Researcher: A histidine on one of the target's helices meets four different residues of this nanobody. The target is the protein component of ribonuclease P from an unclassified Bacillota bacterium, and both chains are numbered sequentially.

Target: MKKYETIKEHKKFDYIIHKCPYKKSNSFIIYNKESDFNYPRFGIAVSKKLGNAVTRNRAKRVVRELIHNNKKLFKNNKDYIIIIKKGLLDLSYKELTDELIKTLR

Starting nanobody: EVQLVESGGGLVQPGGSLRLSCAASGRTDDINIVGWFRQAPGKGRELVASIHLLLGRTYYPDSVEGRFTISRDNAKRMVYLQMNSLRAEDTAVYYCAALKLGEGGGKYDYWGQGTQVTVSS

Modeller: That is target H18, met by binder I33, S50, R57 and Y59. Every structure and outcome here is computed, with no experiment behind it.

Researcher: Binder G102, in CDR3, makes a backbone hydrogen bond to target Y22. Does G102L make the binder stick better?

Modeller: No, predicted binding is worse. No reliable pose emerges, so contacts cannot say why.

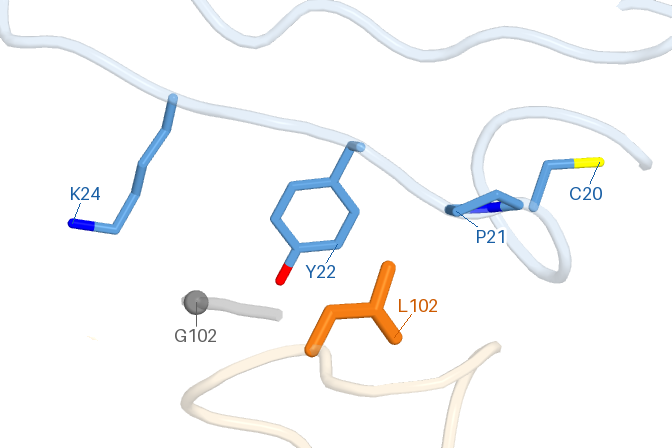
G102L is overlaid on the earlier pose near target P21, Y22 and K24, with the old side chain gray, the new orange and the target blue. These views use one predicted model apiece and draw its polar contacts as dashes; only those that persist from model to model count as bonds in the text.

Researcher: How would you describe the impact of G102Y on that same glycine?

Modeller: Negative, most likely. Again the pose is uncertain. This loop position may dislike large, mostly nonpolar groups.

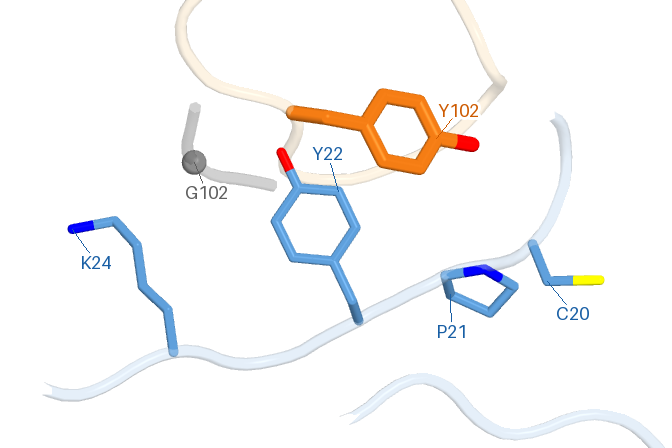
G102Y is overlaid on the earlier pose near target P21, Y22 and K24.

Researcher: In CDR2, binder S50 hydrogen-bonds to target H18. Does binding survive S50R intact?

Modeller: No, it is predicted to weaken sharply, with no dependable pose. Arginine is probably too long for a spot where serine already reaches the histidine.

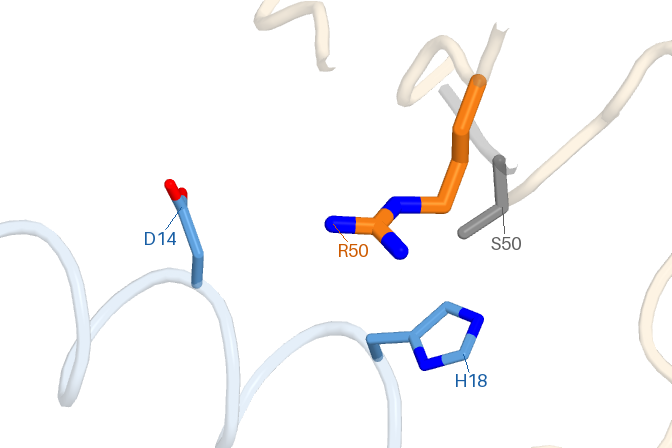
S50R is shown with target D14 and H18.

Researcher: Binder H52, also in CDR2, rests against target I17 and hydrogen-bonds to Y31. Predict the consequence of H52N.

Modeller: Probably much weaker engagement, and the binder cannot be placed reliably. Asparagine can hydrogen-bond, but may lack the ring's reach and packing surface.

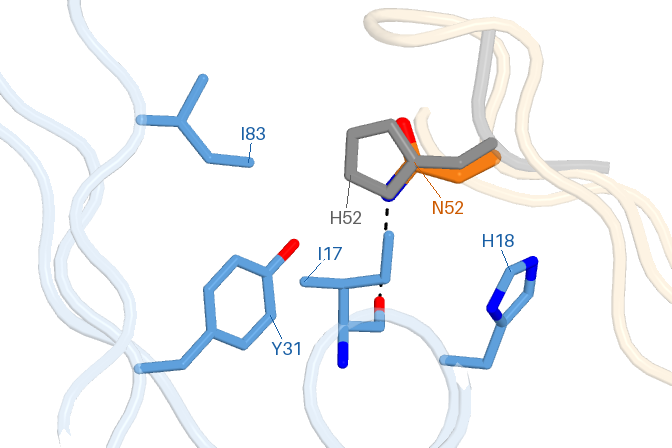
H52N is shown with target I17, H18, Y31 and I83.

Researcher: CDR2's L55 nestles against target F13, A45 and I83. What happens with L55I?

Modeller: Binding likely stays put. Isoleucine keeps A45 and I83 and trades F13 for I17. Binder H52 also reaches I83, and binder E65 forms a salt bridge with target K11. The hydrophobic patch seems to accept either shape, and leucine stays.

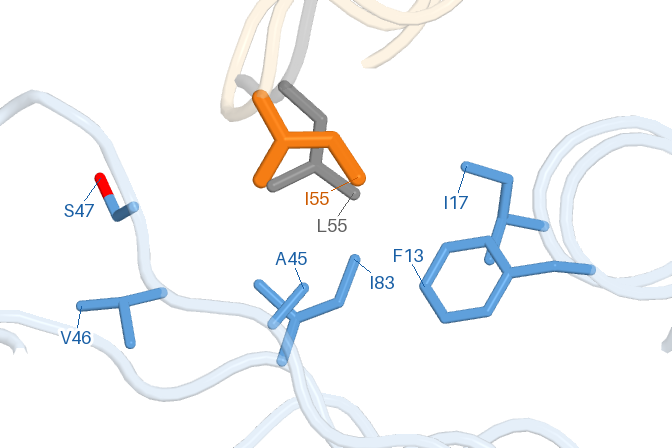
L55I is shown with target F13, I17, A45 and I83.

Researcher: Binder G104, in CDR3, only grazes target P21 and Y22. Is G104R a stronger binder?

Modeller: Yes, much stronger in the prediction, and it becomes the best design so far. Arginine lies against target K23, and binder Y59 gains contact with target K19. Since arginine and lysine are both positive, the benefit may come from packing or a steadier loop, outweighing the repulsion.

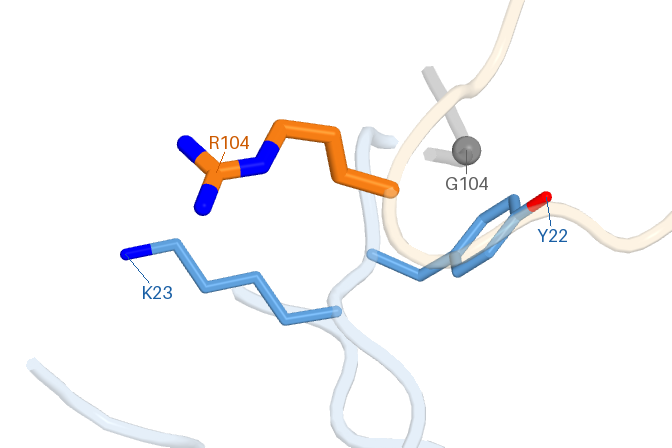
G104R is shown with target Y22 and K23, the old binder overlaid on the new pose.

Researcher: Next door, binder E103 pairs backbone to backbone with target K24. Does E103S improve on the design carrying R104?

Modeller: No, predicted binding is far worse, without a trustworthy pose. Serine has the same backbone atoms, so that contact doesn't explain the loss.

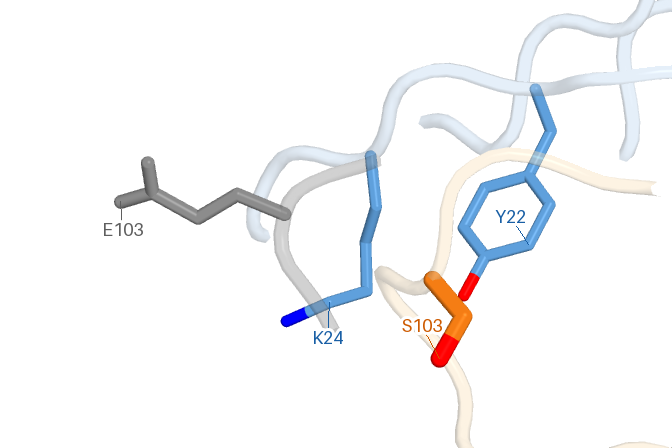
E103S is overlaid on the earlier pose near target Y22 and K24.

Researcher: Back at binder L55, against target F13, A45 and I83, what is the impact of L55N?

Modeller: Strongly negative, most likely, with no settled pose. Asparagine is about leucine's size but polar. Given that isoleucine is tolerated, this patch appears to need a hydrophobic partner.

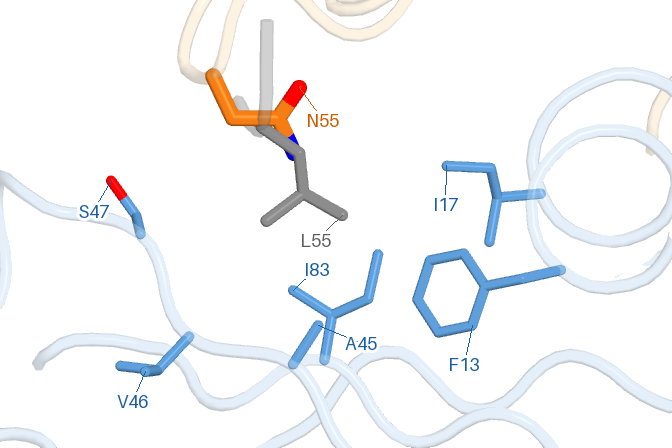
L55N is overlaid on the earlier pose near target F13, A45 and I83.

Researcher: CDR3's G105 shares a backbone hydrogen bond with target Y22. Does binding survive G105V?

Modeller: It weakens in the model. Valine touches target P21 instead, and binder N32 loses its hydrogen bond to target Y31. Branching close to the backbone may distort the loop.

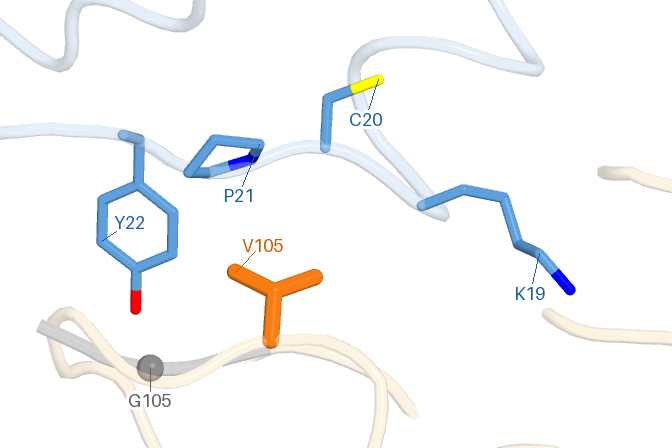
G105V is shown with target P21 and Y22, the old binder overlaid on the new pose.

Researcher: Binder Y59, in CDR2, lies across target Y15, H18 and K19. What do you predict for Y59N?

Modeller: Probably far weaker engagement. No convincing pose remains, plausibly because a small amide cannot cover the helix as the aromatic ring does.

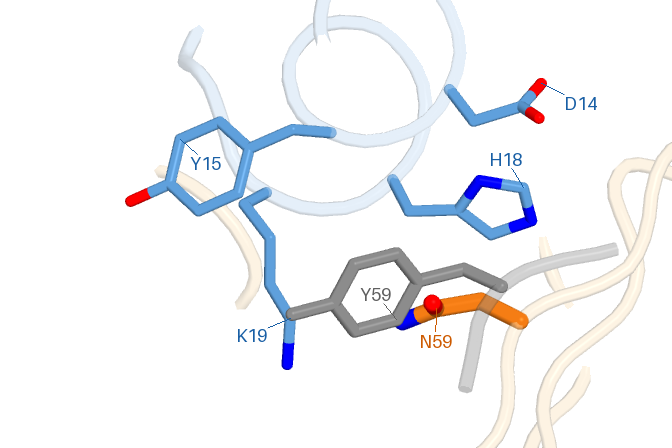
Y59N is shown with target Y15, H18 and K19.

Researcher: CDR3's L99 leans on target Y22. What happens to binding with L99E?

Modeller: It likely goes up, making this the best design so far. Glutamate makes only slight contact with Y22, so packing doesn't explain the gain. Its negative charge may suit this lysine-rich target.

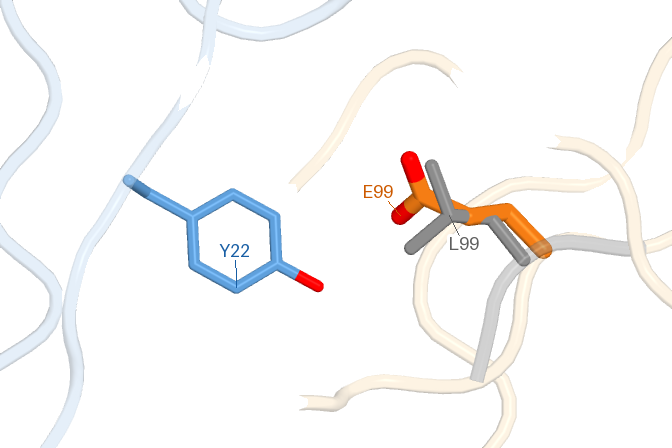
L99E is shown with target Y22.

Researcher: In that design, binder G105 just brushes target P21 and Y22. Is G105F stronger?

Modeller: No, it is expected to bind about as well, and glycine stays. Phenylalanine finds no lasting target contact. Bulk alone therefore seems not to be valine's problem.

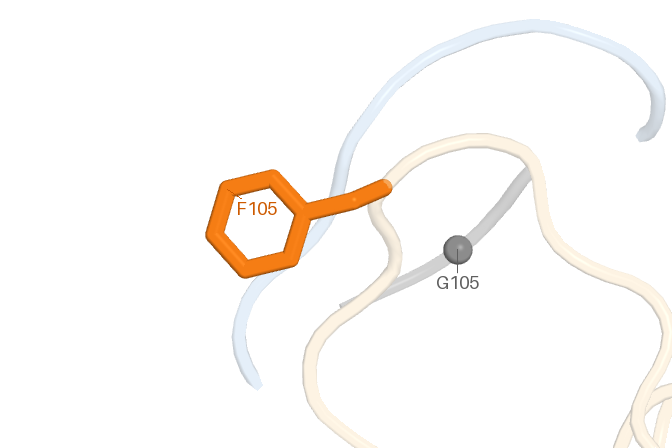
G105F is shown with the old binder overlaid on the new pose and no target residue close enough to draw.

Researcher: Binder G102 still has its backbone bond to target Y22. Does G102K make the binder stick better?

Modeller: Yes, predicted binding improves, and this is now the best design so far. The backbone bond persists, and framework D62 gains a salt bridge to target K11. Lysine adds no contact of its own, so the effect may be indirect. A long side chain can fit here, at least with R104 and E99 present.

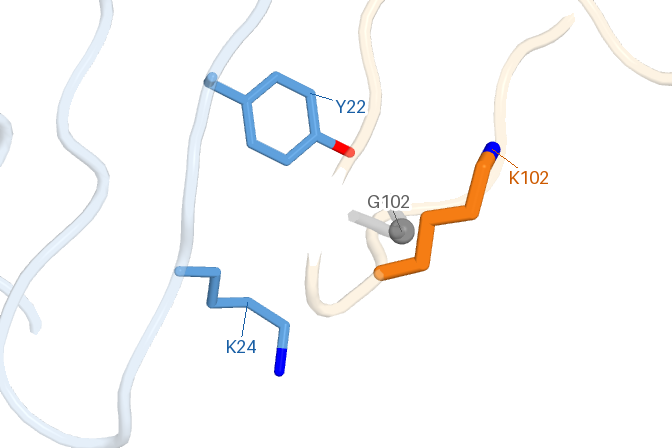
G102K is shown with target Y22 and K24.

Researcher: With binder K102 now making that backbone bond, how would you describe K102L?

Modeller: Negative, most likely. The bond survives and binder K100 adds another to target Y22, so the contacts don't explain it. With leucine losing twice and tyrosine once, this position may favor a flexible, charged side chain over a hydrophobic one.

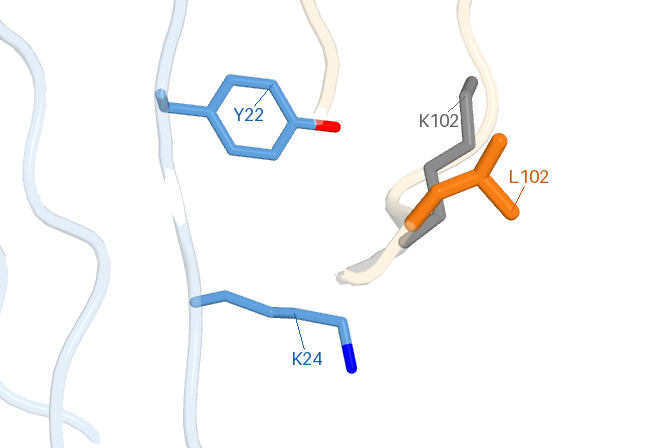
K102L is shown with target Y22 and K24.

Researcher: In CDR1, binder N32 hydrogen-bonds to target Y31. Does binding survive N32M intact?

Modeller: Yes, intact by prediction. Methionine gives up that bond and settles against target Y22, perhaps an even trade. Asparagine is kept.

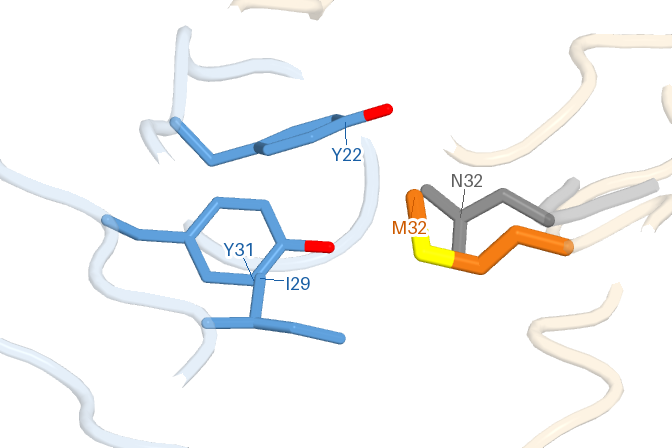
N32M is shown with target Y22, I29 and Y31.

Researcher: Binder E103 still pairs with the backbone of target K24. What is the consequence of E103H?

Modeller: Probably no change in engagement, so glutamate stays. Histidine keeps the pairing and adds a side-chain hydrogen bond to K24's backbone. Negative charge thus seems dispensable here, and serine may be too small to support the loop.

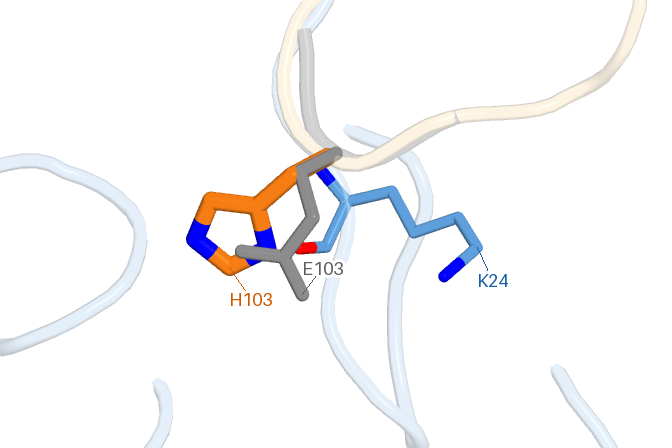
E103H is shown with target K24.

Researcher: Here binder G105 is bonded to the backbone of target Y22. What happens with G105I?

Modeller: Binding likely goes down. Isoleucine contacts target P21 instead, and both the E103 pairing with target K24 and the D62 bridge to target K11 disappear. Like valine, and unlike phenylalanine, it branches at its first side-chain carbon, which may strain the loop.

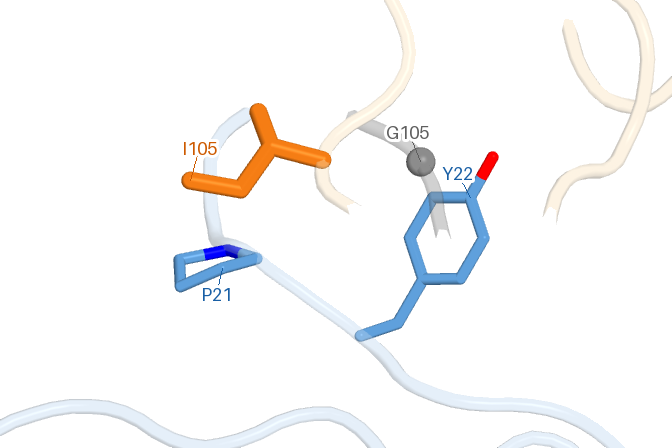
G105I is shown with target P21 and Y22.

Researcher: Which design is best overall?

Modeller: The one carrying G104R, L99E and G102K, all in CDR3. It is predicted to bind far better than the start, with a confidently modelled interface in which E99 hydrogen-bonds to and packs against target Y22.

Final nanobody: EVQLVESGGGLVQPGGSLRLSCAASGRTDDINIVGWFRQAPGKGRELVASIHLLLGRTYYPDSVEGRFTISRDNAKRMVYLQMNSLRAEDTAVYYCAAEKLKERGGKYDYWGQGTQVTVSS

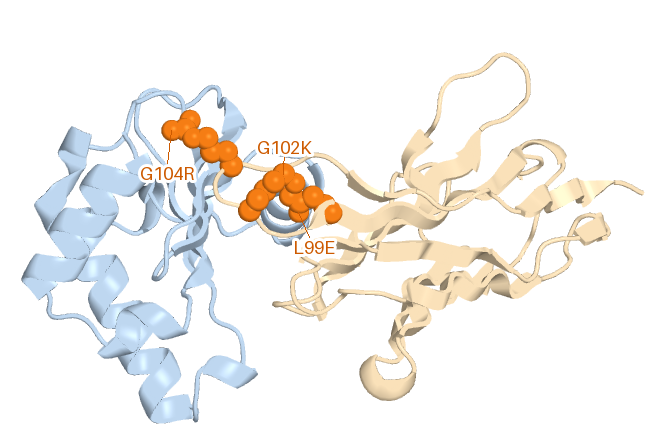
The whole final complex shows the target pale blue, the binder pale orange and the changed side chains as orange spheres.

Researcher: So what does this target want from a binder?

Modeller: The predictions favor a grip in two places. Around target H18, CDR2 supplies a small hydrogen-bonding residue at 50, histidine at 52 and an aromatic ring at 59, with leucine or isoleucine at 55 covering the neighboring hydrophobic patch. Binder R57 bridges to target D14, and D62 and E65 to target K11, though none of these is replaced in any design.

Along target Y22 to K24, the predictions favor CDR3 backbone hydrogen bonds, with L101 packing alongside, glutamate at 99, lysine at 102, glutamate or histidine at 103, arginine at 104 and glycine at 105. They argue against arginine at 50, asparagine at 52, 55 or 59, leucine or tyrosine at 102, serine at 103, and valine or isoleucine at 105.